# A minibinder against 8-oxo-dGTP diphosphatase

The target was 8-oxo-dGTP diphosphatase from the Terrabacteria group, an enzyme that breaks down an oxidized DNA precursor. Its binding site comprised a glutamate-rich helix and neighbouring loops bearing acidic and hydrophobic side chains.

Target sequence: MNNKKHIEVVAAVIKKDDKFFCCQRGQKNECAFKWEFPGGKIEPGETREEALKREIKEELDCNIIIEKFITTINYEYNTFLLTMHVYLCHLKDNEPILLEHKASLWCDKDKLETLDFAEADRLLLKFIK

Starting 91-residue minibinder: QDLRVRFRGDGFPKLRRAIRNYYLYRRENGKEPSPETLESFMRDLSAEARALFLRLVDAYEKGGMDAAREFYRQLREVYKRQRRSSRFRRQ

The two are predicted to dock like this:
């Protein structure tokens, strides 16, 4: 039995009209240029909602309204266990500005299937309508 | 790599907004802002934050938007560590 480090994150499926907002990771490590739904680690003392709004503001300089919980994804990487809580969101007022991501796209469902998502994020796709 | 900064109050949000304005300017205009325009982005920044902003501008000049975004990511990591330490500091 190994006691892998457990990382708990939140992710936003930001919907506008019939499209979903996806981000491409920049040049870092082996995950370079993979696509993801924006989000990040829950920090000590934060609720899931607080963490998600904070991550979106810090990464994209925009505000979101969280509409509902979609699902939790559990994924085992070689060196850690990931738990990702996923929420359906919409933009409150501002368009996203990419402060650290390389690129972004507003994708309909068919386009989502064509992108090279990170492994855990790829599992999310079947829950998005 | 030796990024030593302490963010106070709304220092990080102010720096984020200045960086956002710089990114928007470059996207809209395709060229480096004048010194006067750069000053306008920095108007509300502390001396320390102005230095960081100018280092991001330098990163852009050396490696484009990708380099600037990487520097911002590093700033955010410092801010996250600082915030975490403040929340868990014991008396």
């Amino acid at each position: 039995m190994n006691n892998k480090k457990h990382i708990e994150v939140v992710a936003a499926v930001i919907k506008k009209d019939d499209k979903f907002f996806c981000c491409q990771r920049g040049q870092k490590n082996e995950c370079a240029f993979k696509w993801e739904f924006p989000g990040g680690k829950i920090e000590p003392g934060e609720t899931r909602e607080e963490a998600l709004k904070r991550e979106i503001k810090e990464e994209l300089d925009c505000n979101i309204i969280i509409e509902k919980f979609i699902t939790t994804i559990n994924y085992e990487y070689n060196t850690f266990l990931l738990t990702m809580h996923v929420y359906l969101c919409h933009l409150k007022d501002n368009e996203p500005i990419l402060l650290e991501h390389k690129a972004s796209l507003w994708c309909d469902k068919d386009k989502l299937e064509t992108l090279d998502f990170a492994e855990a994020d790829r599992l999310l796709l079947k829950f998005i309508k | 790599q030796d990024l030593r900064v302490r963010f106070r109050g709304d220092g990080f949000p102010k720096l984020r907004r200045a960086i956002r304005n710089y990114y928007l300017y470059r996207r809209e205009n395709g060229k480096e802002p004048s010194p006067e325009t750069l000053e306008s982005f920095m108007r509300d920044l502390s001396a320390e934050a102005r230095a960081l902003f100018l280092r991001l501008v330098d990163a852009y000049e050396k490696g484009g938007m990708d380099a600037a975004r990487e520097f911002y990511r590093q700033l955010r990591e410092v801010y996250k560590r600082q915030r975490r330490s403040s929340r868990f500091r014991r008396q």

All structures and binding changes described here were computed, not observed. Each design was made from, and compared with, the current lead, meaning the best sequence so far. Residues belong to the binder unless identified as the target's.

## The contact faces of helices 1 and 4

The mutation p.Arg16His was predicted to bind far worse than the starting design. On helix 1, Arg16 had formed a salt bridge with target Asp61 and lain against target Lys57, Glu58 and Leu99. Histidine touched only the acidic pair, hydrogen-bonding to the aspartate. Lost reach and charge probably outweighed any relief from repulsion by the lysine.

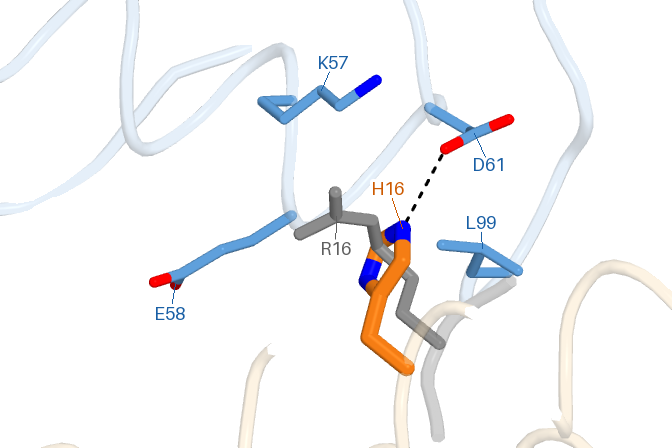
The p.Arg16His mutation, old side chain gray and new orange, with target Lys57, Glu58, Asp61 and Leu99 in blue. The close-ups each come from a single predicted structure, whose polar contacts are dashed; the text follows the consensus of the predictions, so the two can differ.

The design p.Leu24Lys/p.Glu70Asp/p.Arg89Ala underperformed in silico. Lys24 rested against target Ile97, as leucine had, while positions 70 and 89 on helix 4 had no lasting target contact before or after. These contacts did not explain the decline.

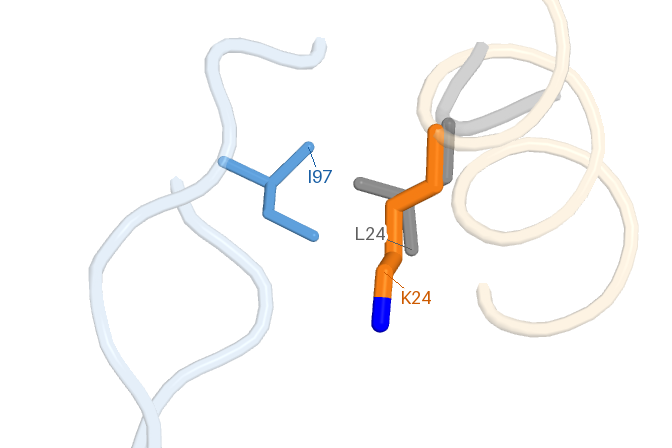
The p.Leu24Lys mutation beside target Ile97.

The calculation strongly disfavored p.Tyr72Arg/p.Arg76Gln/p.Arg83Val. No reliable binding arrangement emerged. On helix 4, Tyr72 had hydrogen-bonded to the backbone of target Glu58, Arg76 had formed salt bridges with target Glu55, Glu58, Glu59 and Glu100, and Arg83 had paired with target Glu43 and Glu58. Removing these partners of the acidic surface plausibly undid the interface, though no single mutation could be blamed.

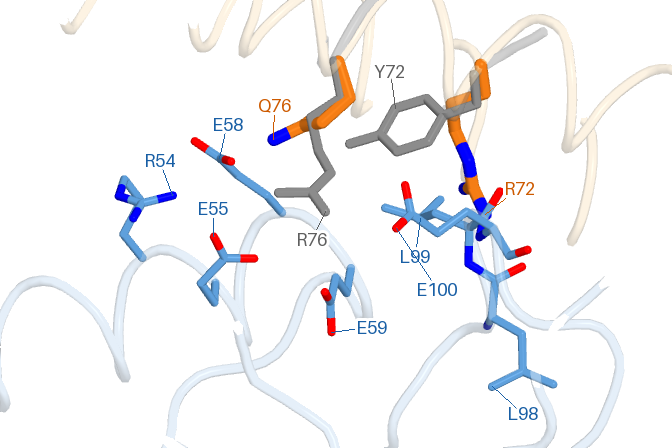
The mutations p.Tyr72Arg/p.Arg76Gln laid onto the earlier pose, with target Arg54, Glu55, Glu58, Glu59, Leu98, Leu99 and Glu100.

With p.Met65Gln, the binder came out behind in the prediction. Neither side chain at this helix 4 position steadily engaged the target, and Arg16 gained packing against target Asp61, so the cause remained unclear.

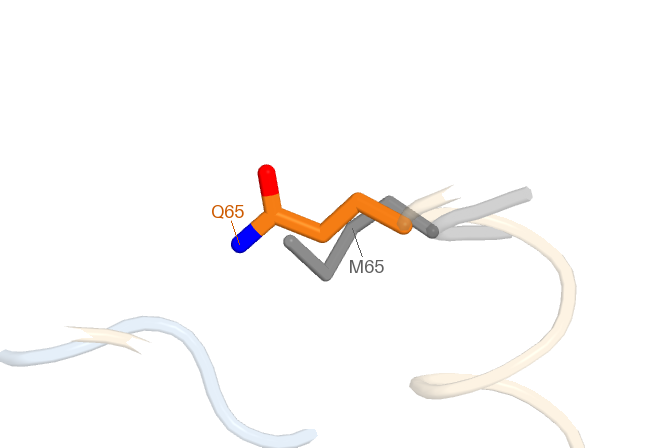
The p.Met65Gln mutation, with no target residue near enough to draw.

## The target's Leu98–Lys102 segment and nearby acids

The design p.Val5Ala/p.Arg69Gln/p.Arg89Ala was predicted to bind better and became the current lead. On helix 4, Gln69 kept arginine's hydrogen bonds to the target backbone at Leu98 and His101 and its packing against target Leu99 and Glu100, but lost the bond to target Lys102. A neutral amide apparently sufficed for this stretch of backbone. Positions 5 and 89 made no steady contact, although their contributions could not be excluded.

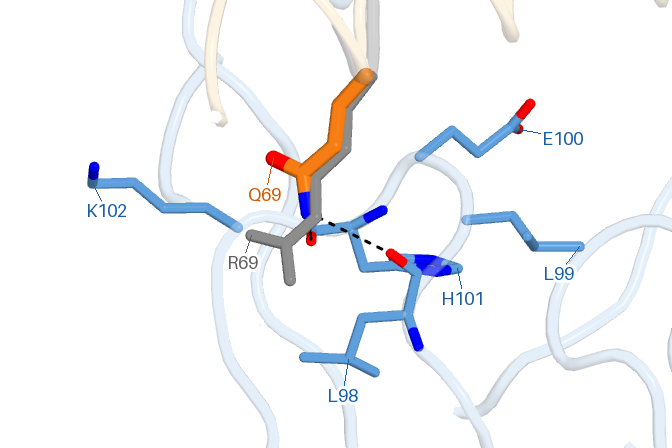
The p.Arg69Gln mutation with target Leu98, Leu99, Glu100, His101 and Lys102.

Next, p.Arg16Gln/p.Arg20Pro/p.Asp66Thr fell far behind in the prediction. The arginines' salt bridges to target Asp61 disappeared, as did the one from Asp66 to target Lys102. Gln16 hydrogen-bonded to target Asp61 and the Lys57 backbone, and Ile19 and Pro20 touched target Leu99, apparently without making up the loss. Proline, lacking a backbone NH, may also have strained helix 1.

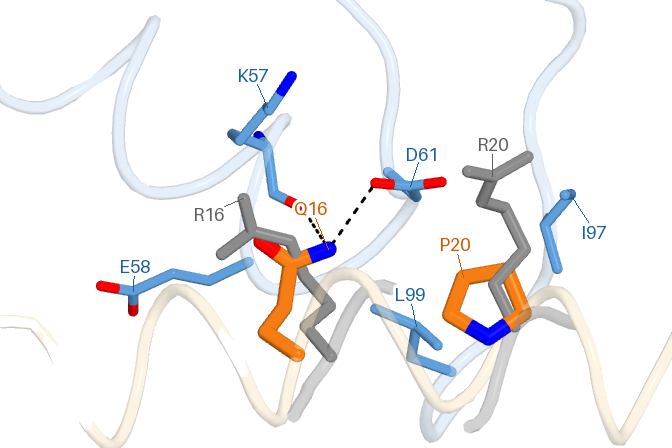
The mutations p.Arg16Gln/p.Arg20Pro with target Lys57, Glu58, Asp61, Ile97 and Leu99.

The single mutation p.Arg76Lys greatly underperformed in silico. Lysine retained the salt bridge to target Glu100 but lost those to target Glu55, Glu58 and Glu59. Positive charge alone therefore seemed insufficient: arginine's broad guanidinium group can donate hydrogen bonds across a cluster of carboxylates that lysine's compact tip spans less easily.

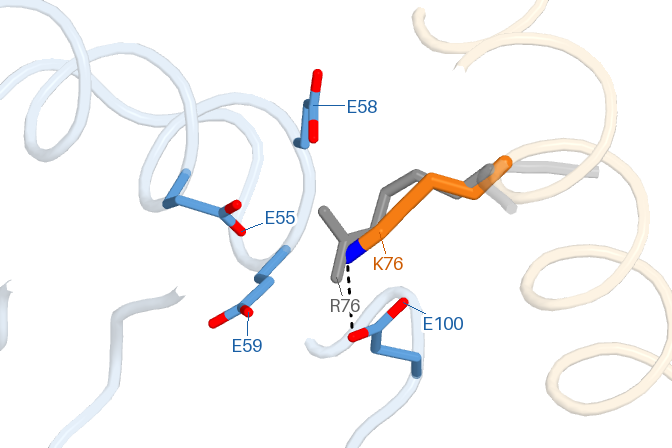
The p.Arg76Lys mutation among target Glu55, Glu58, Glu59 and Glu100.

The calculation favored p.Arg20Ala, which was carried forward. Alanine still lay against target Asp61 and Ile97 but gave up the salt bridge to that aspartate. Arg17 now formed one instead, and Arg16 gained a hydrogen bond to the backbone of target Lys57. The smaller side chain may have given its neighbours room to settle.

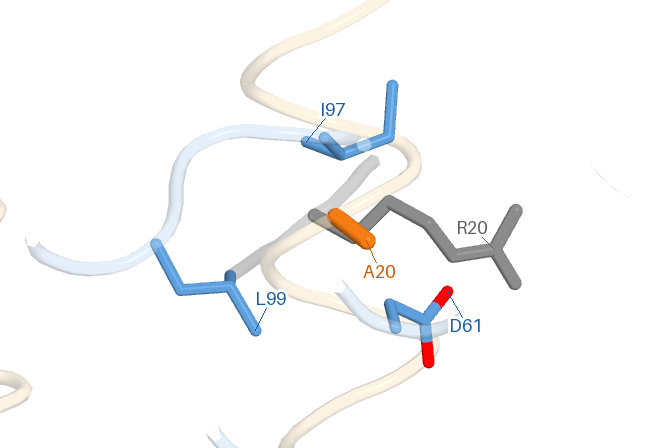
The p.Arg20Ala mutation with target Asp61, Ile97 and Leu99.

## Around target Glu58 and Glu100

The design p.Arg17Asp/p.Gln69His/p.Arg83Thr was predicted to bind far worse. It could not be placed confidently on the target. It put a negative charge where Arg17 had paired with target Asp61, replaced the backbone-binding amide of Gln69, and removed the arginine linking target Glu43 and Glu58. Any of these could have contributed.

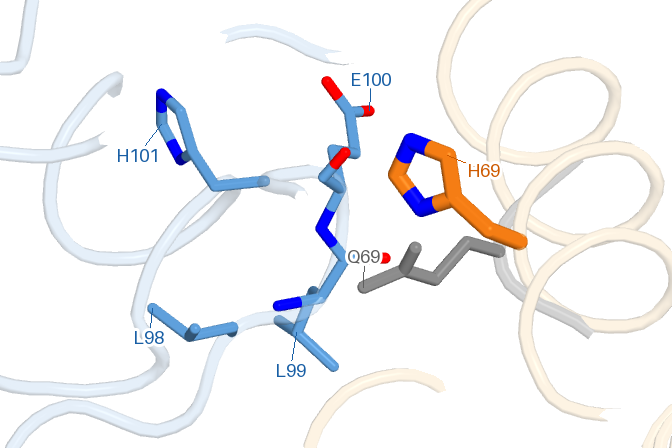
The p.Gln69His mutation laid onto the earlier pose, with target Leu98, Leu99, Glu100 and His101.

The pair p.Ser40Ala/p.Tyr79Ala came out about level in the prediction and was not kept. Position 40 on helix 2 had no steady target contact, and Tyr79 on helix 4 had only grazed target Glu58. In the variant, Phe12 and Tyr72 packed against that glutamate, suggesting that the Tyr79 ring was dispensable.

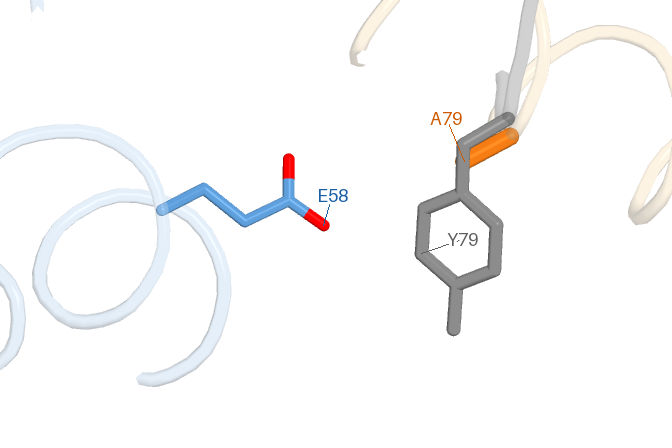
The p.Tyr79Ala mutation near target Glu58.

In silico, p.Arg16Met/p.Arg76His underperformed by a wide margin. Methionine preserved much of Arg16's packing but not its salt bridge to target Asp61. His76 hydrogen-bonded to target Glu58 and Glu100 in place of arginine's ionic network. Packing and hydrogen bonds, including some gained elsewhere, seemed poor substitutes for these charge pairs.

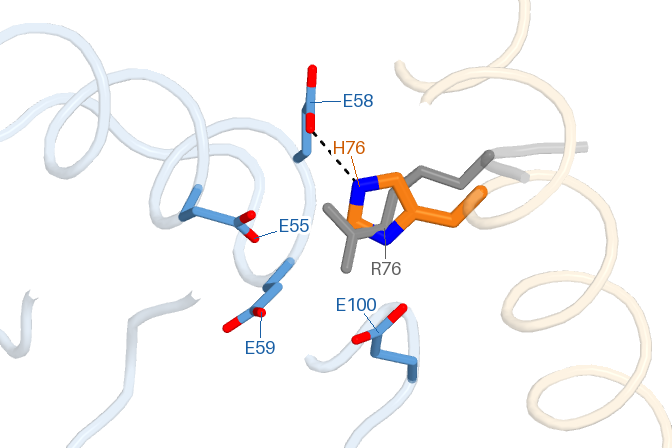
The p.Arg76His mutation among target Glu55, Glu58, Glu59 and Glu100.

The combination p.Gln69Gly/p.Tyr72Lys was heavily disfavored by the calculation. Its binding geometry was uncertain. Both replaced residues had hydrogen-bonded to the target backbone and covered target Leu99 and Glu100. Glycine offered no side chain and may have loosened the helix, while lysine lacked tyrosine's flat packing surface.

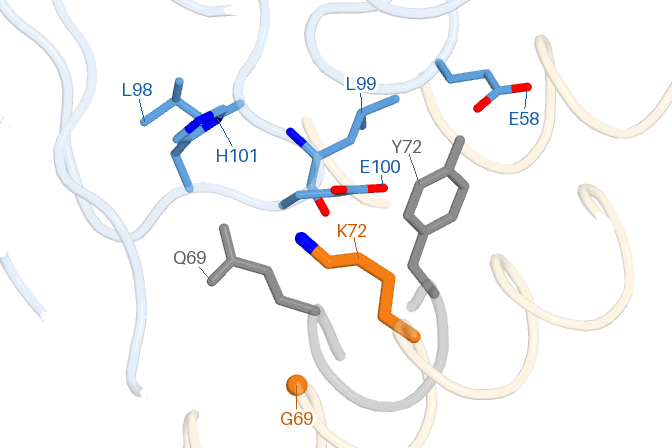
The mutations p.Gln69Gly/p.Tyr72Lys with target Glu58, Leu98, Leu99, Glu100 and His101.

## The target's Ile97–Leu99 patch and flanking acids

The design p.Tyr23Phe/p.Leu24Lys outperformed the current lead in silico and replaced it. Tyr23 had touched target Ile97, Leu98 and Leu99, but its hydrogen bond to the target backbone had already lapsed with p.Arg20Ala. Phe23 packed against target Leu99 alone, Lys24 retained contact with target Ile97, and Arg27 newly touched target Leu98 and hydrogen-bonded to its backbone. Shedding an unused hydroxyl beside hydrophobic residues may have helped. However, neither mutation was tested alone, and p.Leu24Lys had also appeared in a disfavored design.

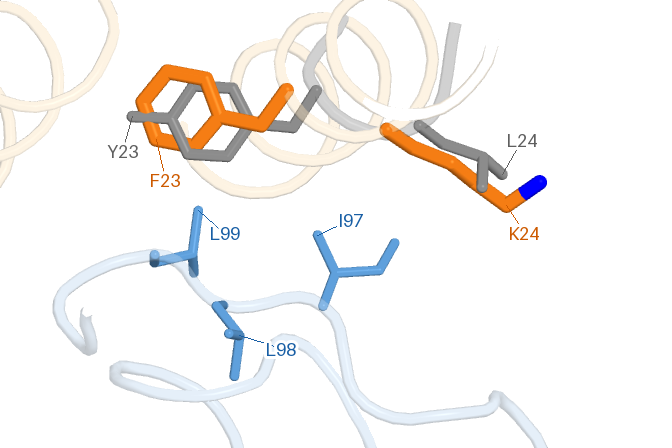
The mutations p.Tyr23Phe/p.Leu24Lys with target Ile97, Leu98 and Leu99.

Far worse binding was predicted for p.Arg17Asn/p.Arg73Lys/p.Arg76Glu. No dependable complex emerged. Arg17 had paired with target Asp61, and Arg73 had hydrogen-bonded to the backbone of target Glu100. Besides replacing these, the design reversed the charge facing the target's glutamate cluster, probably turning attraction into repulsion.

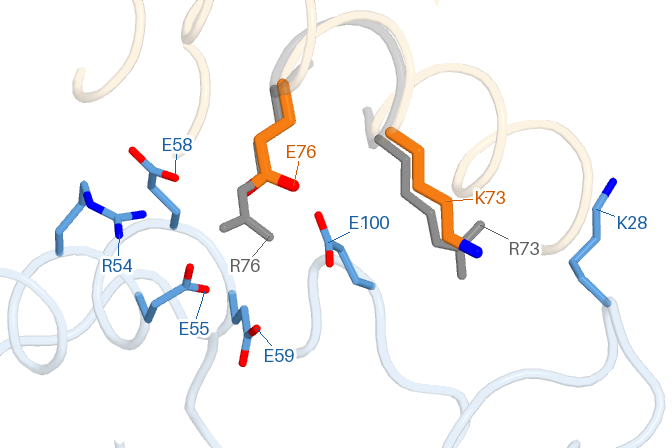
The mutations p.Arg73Lys/p.Arg76Glu laid onto the earlier pose, with target Lys28, Arg54, Glu55, Glu58, Glu59 and Glu100.

The pair p.Arg17Tyr/p.Gln69Lys came out far behind in the prediction. Its placement was unresolved. Tyrosine could not reproduce Arg17's salt bridge to target Asp61, and lysine may have fitted poorly where glutamine had bonded to the backbone of target His101. The effects could not be separated.

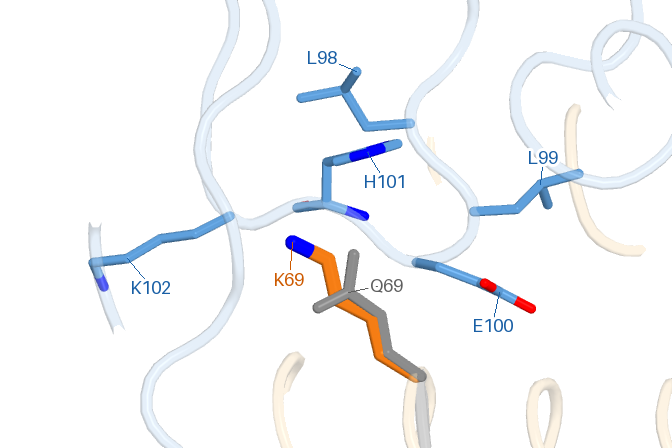
The p.Gln69Lys mutation laid onto the earlier pose, with target Leu98, Leu99, Glu100, His101 and Lys102.

The calculation also strongly disfavored p.Ala20Tyr/p.Arg84Tyr/p.Arg87His. No convincing orientation was found. Arg84 and Arg87 on helix 4 had merely brushed target Pro44, whereas Ala20 had sat against target Asp61 and Ile97, making crowding there a plausible cause.

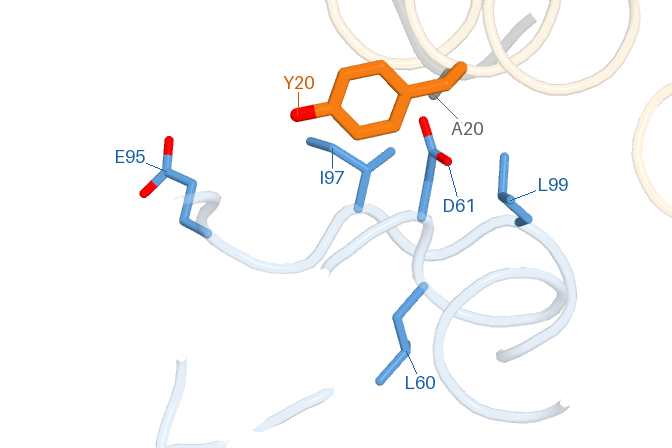
The p.Ala20Tyr mutation with target Leu60, Asp61, Glu95, Ile97 and Leu99.

On its own, p.Ala20Tyr was predicted to bind far worse. Again the complex was poorly defined, so this mutation sufficed without the other two. The space beside target Asp61 and Ile97 had accepted a flexible arginine and favored alanine, but apparently could not hold a bulky, rigid ring.

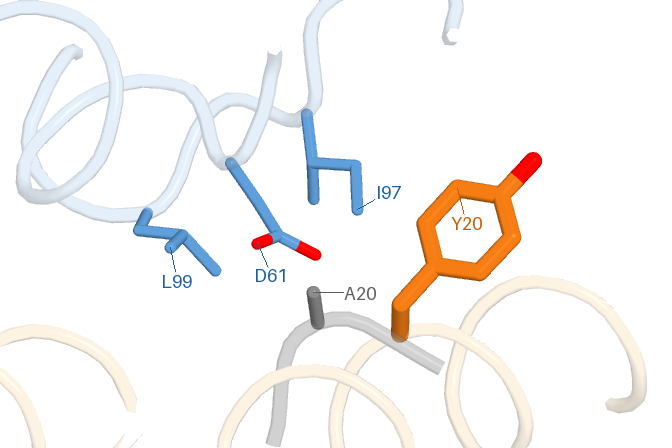
The p.Ala20Tyr mutation with target Asp61, Ile97 and Leu99.

## The whole interface

The best design carried p.Val5Ala/p.Arg20Ala/p.Tyr23Phe/p.Leu24Lys/p.Arg69Gln/p.Arg89Ala. It was predicted to bind far better than the starting design, with a confidently modelled interface.

Final sequence: QDLRARFRGDGFPKLRRAIANYFKYRRENGKEPSPETLESFMRDLSAEARALFLRLVDAYEKGGMDAAQEFYRQLREVYKRQRRSSRFARQ

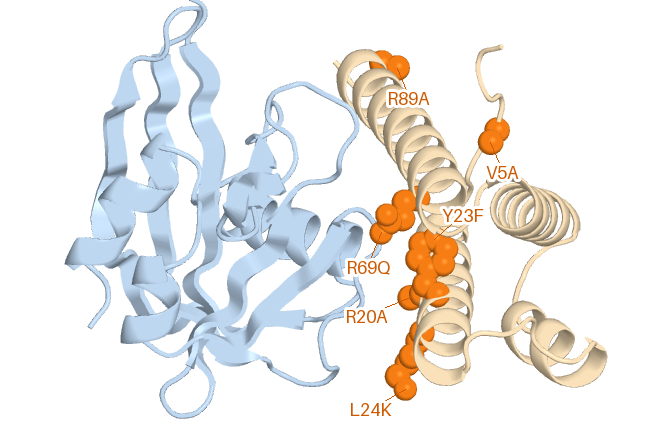
The final complex, target pale blue and binder pale orange, with side chains that differ from the start as orange spheres.

The predictions favored arginines facing the target's acids: Arg76 at the glutamate cluster, Arg83 between target Glu43 and Glu58, and Arg16 and Arg17 at target Asp61. Single mutations supported this at positions 16 and 76, while the evidence for 17 and 83 came from combined changes.

Along the target's Ile97–His101 loop, they favored a small residue at 20, aromatic packing at 23 and 72, and side chains able to hydrogen-bond to exposed backbone, such as Arg27, Gln69 and Arg73. They disfavored a bulky ring at 20, combinations that replaced Gln69 or Tyr72, loss of charge at 16, and every replacement tried for Arg76, even lysine.